# Nanobody contacts with a DUF1993 protein

The target is a DUF1993 domain-containing protein from Paraburkholderia panacisoli.

Target sequence: MVFSLYDVSIPVMIRGLGIMSQYFEQASAFAAENNINPTVLVEARLAPDMLPLAGQVQRASDNAKGAIERLTGREMPSFPDNETTFADLQDRIKKTISLLEAVKPDEIKDSEDLHVEMRFGGVDNVLRRDTYALTFLLPSFFFHVTTMHNILRHNGLKIGKVDYIGALTRVEA

Starting nanobody, numbered sequentially along the chain: QVQLQESGGGLVQPGGSLRLSCAASGSVSSIDTLGWYRQPPGKQREWVATITYKDKIDYADSVKGRFAISRDNAKNTVYLQMNDLKPEDTAVYYCNAKGDSFQSWGQGTQVTVSS

All structures and outcomes here come from computed predictions of the interface, not from measurements.

## CDR3 and its neighbouring loops

The Y53T/F102R variant is predicted to bind less strongly than the starting design. Binder Tyr53, in CDR2, originally rests against target Arg119, while Phe102, in CDR3, grazes target Asp49, Met50 and Leu51. Both aromatic rings are gone, but the variant cannot be placed reliably, so the cause is uncertain.

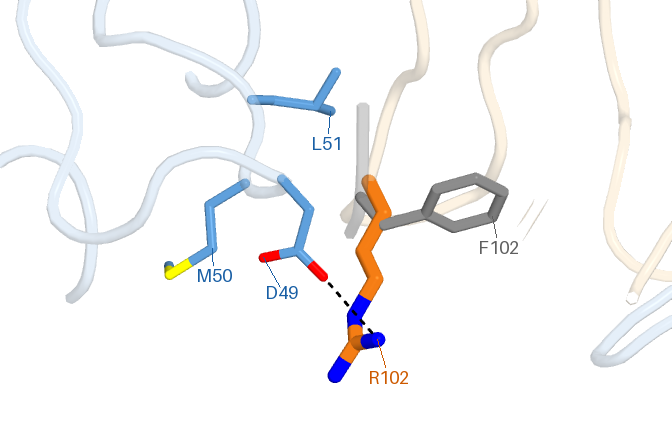
F102R near target Asp49, Met50 and Leu51, with the old side chain gray, the new one orange and target residues blue. These views use one predicted model apiece and draw its polar contacts as dashes; some don't hold up in repeat predictions, and the text doesn't count them.

Per the model, D100G/S101D probably leaves recognition about intact. Binder Asp100 lies against target Phe120 and hydrogen-bonds through its backbone to target His144, and Ser101 meets target Phe143. Their replacements make only glancing contacts, and binder Gln103 loses its backbone bond to target Asp49. In apparent compensation, binder Lys56 bonds to the backbone of target Met76, and Lys98 settles against target Arg59 and Asp81. The starting design remains the current lead.

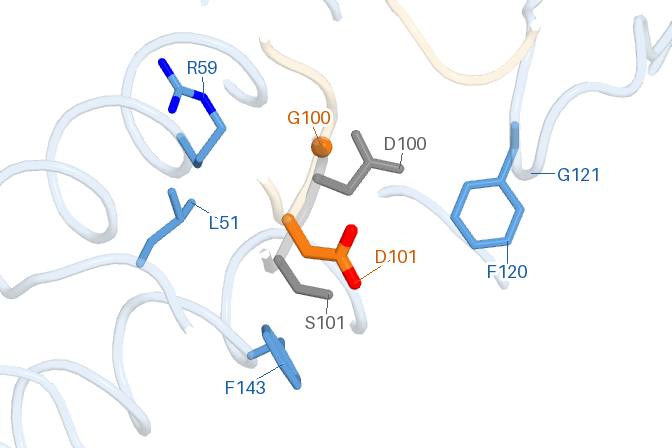
D100G/S101D with target Leu51, Arg59, Phe120 and Phe143.

In simulations, S101D/F102G is predicted to bind less favorably than the current lead. The replacements alter the serine beside target Phe143 and remove the ring near target Leu51, and no dependable arrangement emerges. Since the previous variant tolerates Asp101, suspicion falls on Gly102, which may loosen the loop, although the partner replacements differ.

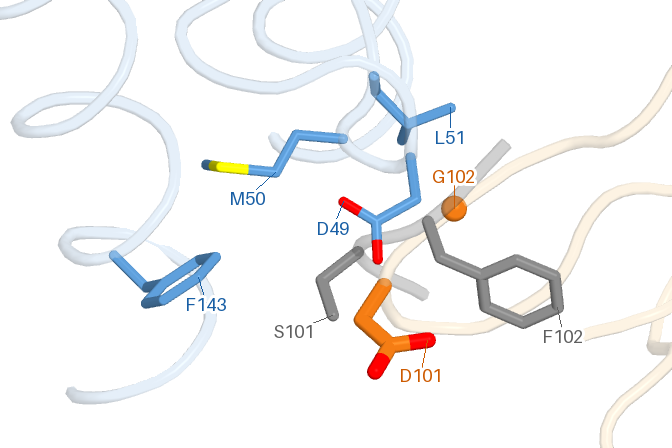
S101D/F102G with target Asp49, Met50, Leu51 and Phe143.

Here S29N/F102W raises predicted binding. In CDR1, Ser29 only brushes target Arg119, Gly121 and Gly122, whereas Asn29 hydrogen-bonds to that arginine through its own backbone. Trp102 stays in light contact with target Asp49 and Leu51, and binder Asp100 loses its bond to target His144. The new bond may help, but neither replacement is tested alone. Both enter the current lead.

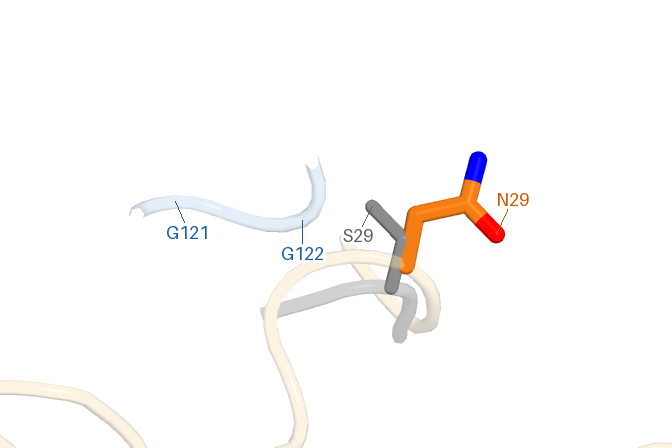
S29N beside target Gly121 and Gly122.

## CDR1, CDR2 and the target's strands

With S30H/D32R, the modelled binder appears to hold the target far less tightly than the current lead does. Binder Ser30 skims target Gly122, and Asp32 has no stable partner. Both become larger, which could crowd this edge of the interface, but the variant's placement is too uncertain to tell.

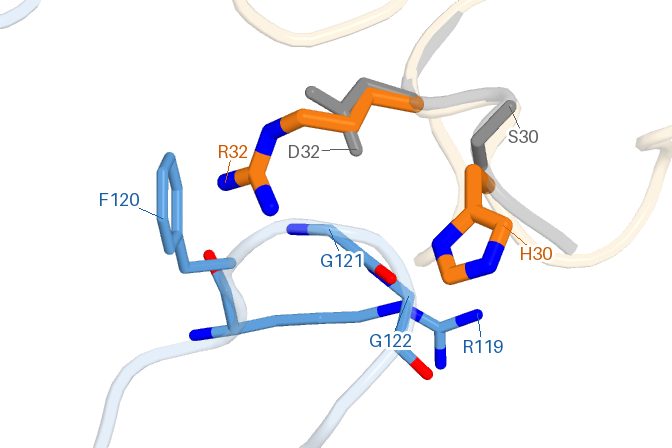
S30H/D32R laid onto the earlier design's pose, with target Arg119 through Gly122.

The Y53H/G99K variant is predicted to bind much less strongly than the current lead. It shrinks the binder ring lying against target Arg119 and puts lysine in place of Gly99, which sits close to target Arg59. No trustworthy complex results. Charge repulsion or the loss of glycine's backbone freedom could be responsible.

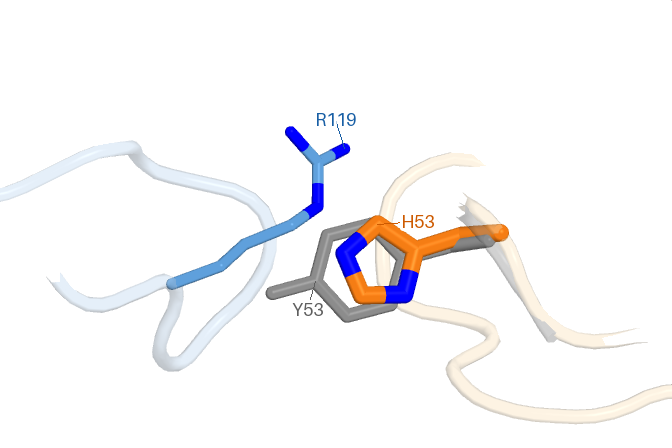
Y53H beside target Arg119.

Per the model, N29W/S101L probably impairs recognition severely. Two polar binder residues, Asn29 bonded to target Arg119 and Ser101 against target Phe143, become bulky and hydrophobic. Leucine might seem a natural partner for phenylalanine, but it needs room. Crowding is only a guess, as the model finds no convincing fit.

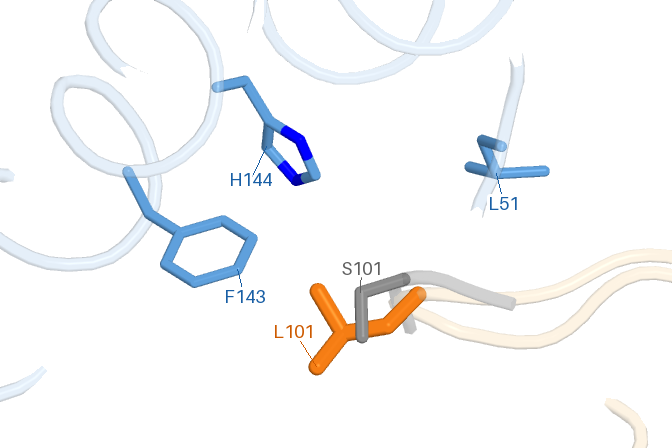
S101L with target Leu51, Phe143 and His144.

In simulations, K98N/D100H is predicted to bind less favorably than the current lead. Binder Lys98 lies along target Leu51 and forms a salt bridge with target Asp81, despite the nearby positive charge of target Arg59. Asparagine has neither its reach nor its charge, and His100 changes the residue facing target Phe120. Either could matter, since the new contacts are unresolved.

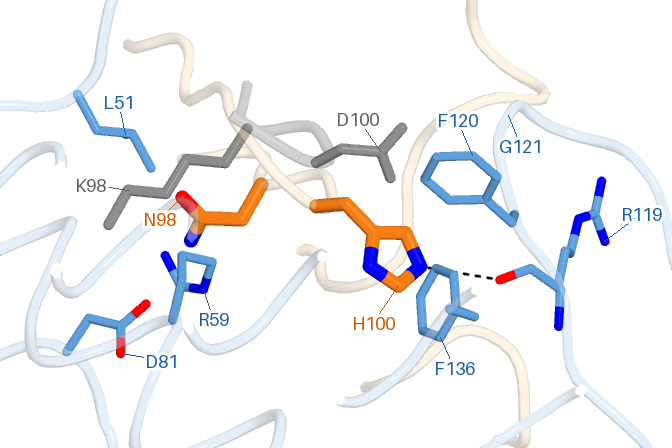
K98N/D100H with target Leu51, Arg59, Asp81 and Phe120.

## The target's charged helix and its Ser78 loop

Here D32R/D58H raises computed binding. Where binder Asp32 has no lasting contact, Arg32 forms a salt bridge with target Asp62, though it also approaches target Arg59. In CDR2, His58 keeps the hydrogen bond that Asp58 makes to target Ser78 and adds close packing with that serine and target Pro80.

These gains seem to outweigh the loss of the bond from binder Asn29 to target Arg119 and the bridge from binder Lys98 to target Asp81; Lys98 also escapes target Arg59. Both replacements join the current lead. Arginine is evidently acceptable at position 32, which points to His30, or the pairing, as the trouble in S30H/D32R.

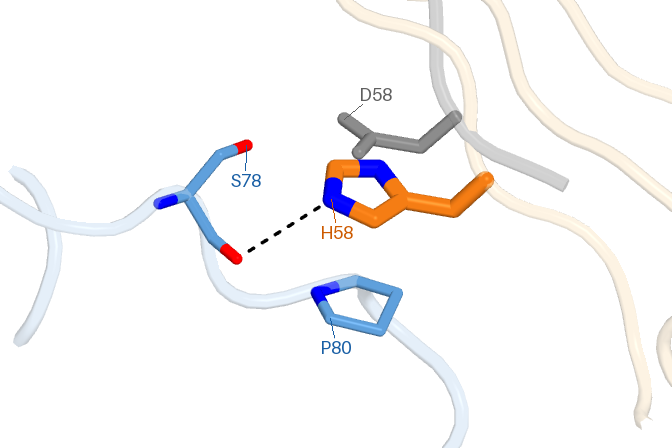
D58H with target Ser78 and Pro80.

With W102Y/Q103R, the predicted binding appears far less tight. Binder Gln103 pairs backbone to backbone with target Asp49 and leans on target Leu51, while Trp102 lightly meets the same loop. A side-chain replacement can disturb a backbone bond by shifting the loop, but the variant has no credible placement to confirm this.

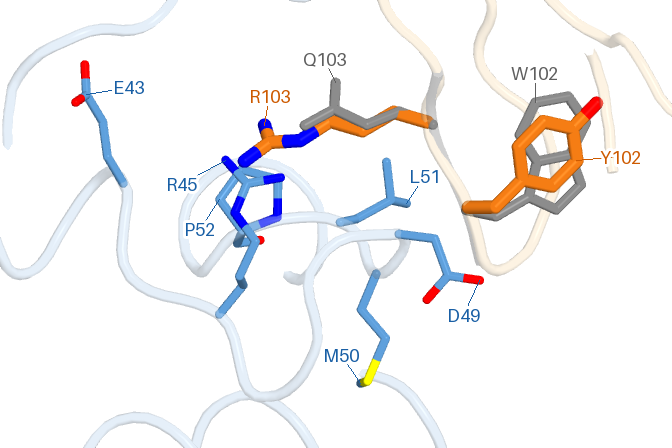
W102Y/Q103R laid onto the earlier design's pose, with target Arg45 and Asp49 through Pro52.

The Y53H/S101D variant is predicted to bind more strongly than the current lead and takes its place. Binder His53 has less contact with target Arg119 than the tyrosine does. Asp101 retains what Ser101 has in the preceding lead: a backbone-to-backbone bond with target Leu51 and packing against target Phe143. These contacts do not explain the gain. Both replacements appear earlier in variants predicted to be weaker, so partners and background matter, and Lys99 becomes the likelier problem in Y53H/G99K.

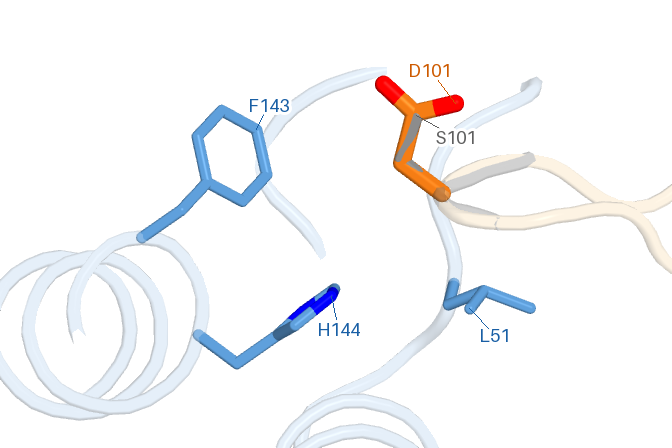
S101D with target Leu51, Phe143 and His144.

Per the model, R32E/D100Y probably impairs recognition. Reversing the charge at binder position 32 trades the salt bridge with target Asp62 for one with target Arg119. Tyr100 meets target Phe120 as the aspartate does. Binder His53 moves against target Arg119, while His58 loses its packing with target Ser78. Salt bridges may therefore not be interchangeable, though the tyrosine could also be costly.

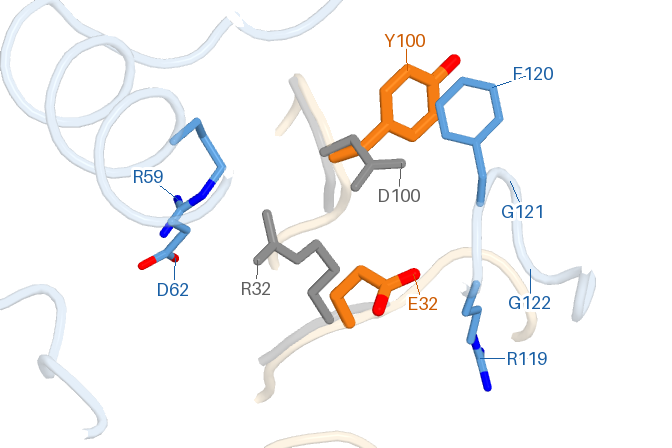
R32E/D100Y with target Arg59, Asp62, Arg119 and Phe120.

## CDR3 shape and the flanking contacts

In simulations, G99K/W102G is predicted to bind far less favorably than the current lead. The binder adopts a different orientation. Gly99 lies lightly against target Leu51 and Arg59, but Lys99 finds no consistent partner. Position 102, stripped of its ring, leaves target Asp49 and Leu51 for faint contact with target Arg59 and Asp62. Residues with little direct contact may still set the loop's shape.

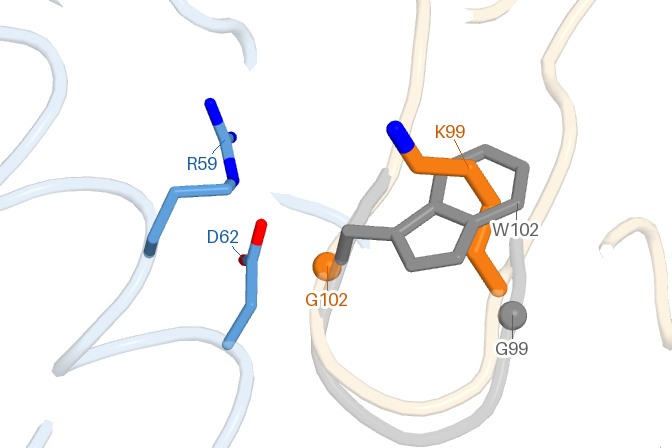
G99K/W102G with target Arg59 and Asp62, the old binder laid onto the new pose.

Here S30G/R32H lowers predicted binding. Binder Gly30 skims target Gly122 just as the serine does, but His32 makes no sustained contact. Shorter than arginine and mostly uncharged, histidine gives up the salt bridge with target Asp62, which is the likeliest cost.

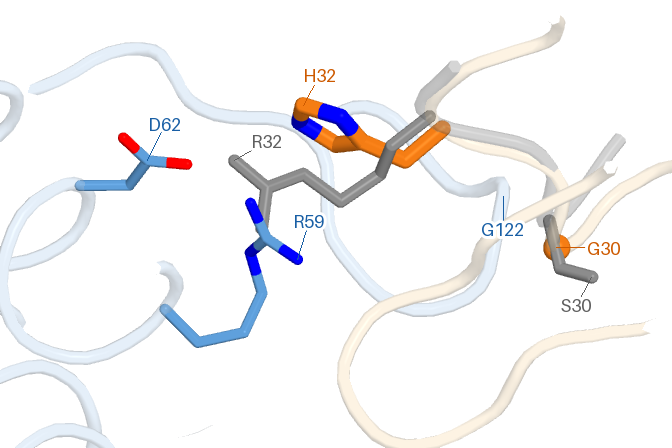
S30G/R32H with target Arg59, Asp62 and Gly122.

With S30I/K56G, the modelled binder appears to bind less tightly. Its Ile30 presses against target Gly121, a firmer contact than the serine has with target Gly122. In CDR2, Gly56 loses the lysine's slight contacts with target Glu75 and Ser78. The added packing may be unhelpful, or the lysine's charge near the glutamate may be worth more.

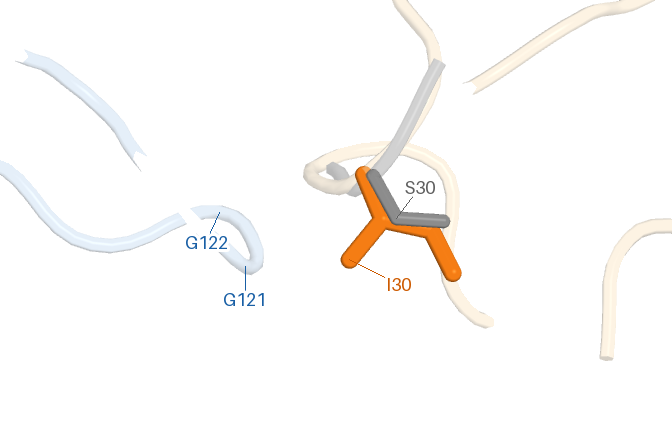
S30I with target Gly121 and Gly122.

The H58M/G99E variant is predicted to bind much less strongly than the current lead. Binder Met58 preserves the packing with target Ser78 and Pro80 but loses histidine's hydrogen bond. Glu99 only grazes target Arg59, forming no salt bridge. Elsewhere, binder Tyr37 bonds to the backbone of target Asp81, Lys56 bonds to target Ser78, and Trp102 closes on target Asp49. These gains apparently cannot offset the missing bond, the missing glycine, or both.

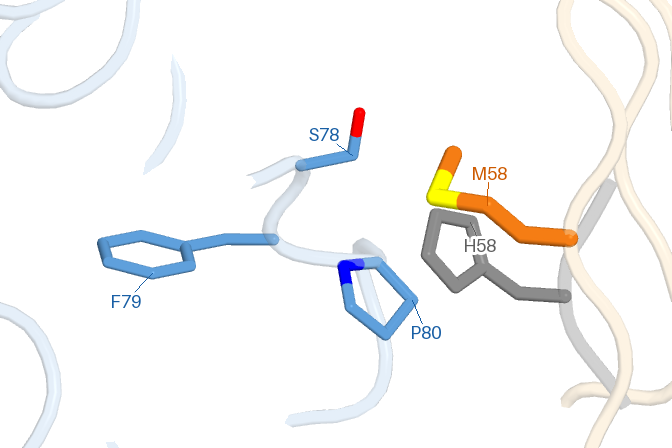
H58M with target Ser78, Phe79 and Pro80.

Per the model, G99Y/D101Y probably impairs recognition greatly. Large rings replace binder Gly99, near target Leu51 and Arg59, and Asp101, which bonds to the Leu51 backbone and meets target Phe143. The complex is left poorly defined. Overfilling is a plausible reading, consistent with the earlier variants carrying large residues at either position.

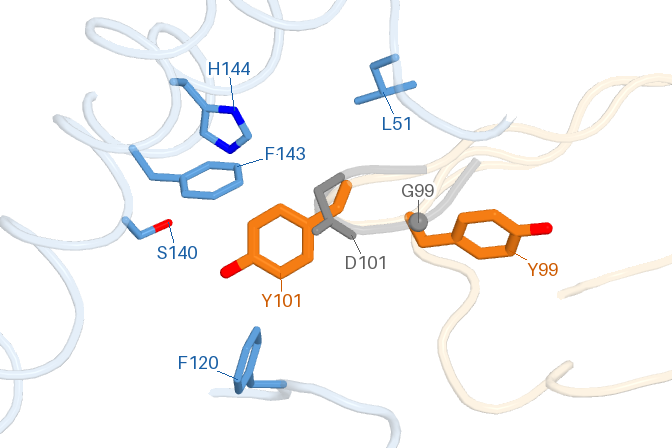
G99Y/D101Y with target Leu51, Phe120, Phe143 and His144.

## The interface as a whole

The best design combines S29N/D32R/Y53H/D58H/S101D/F102W. It is predicted to bind far better than the starting design, with moderate confidence in the interface.

Final sequence: QVQLQESGGGLVQPGGSLRLSCAASGSVNSIRTLGWYRQPPGKQREWVATITHKDKIHYADSVKGRFAISRDNAKNTVYLQMNDLKPEDTAVYYCNAKGDDWQSWGQGTQVTVSS

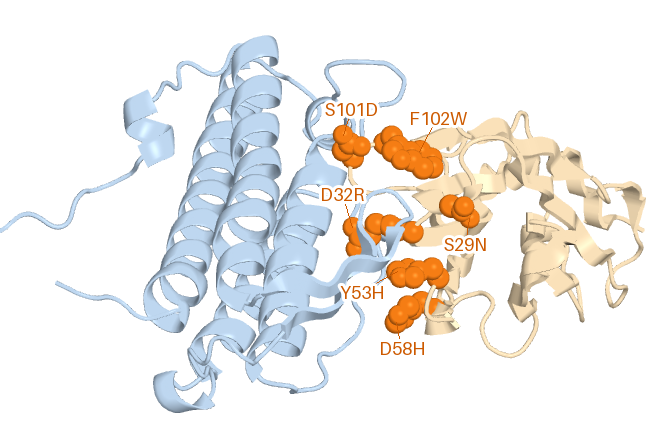
The final complex, with the target pale blue, the binder pale orange and side chains that differ from the start as orange spheres.

The predictions favor a CDR3 whose backbone pairs with the target's Leu51 and Asp49, through binder Asp101 and Gln103. Around these bonds, binder Lys98 and Gln103 cover target Leu51, Asp100 meets target Phe120, and a compact polar residue at 101 meets target Phe143. Outside CDR3, they favor a long positive side chain at binder position 32 to reach target Asp62, and a residue at 58 that both hydrogen-bonds to target Ser78 and fits against target Pro80. Framework Trp47 adds contact with target Pro80 and Asn82.

The predictions also favor keeping binder Ser30, Gly99 and Trp102, light as their contacts are. Things to avoid are any side chain at 99, bulk at 100 or 101, and loss of the ring at 102 or the positive charge at 32. Because every variant changes a pair of residues, each single-position preference remains an inference.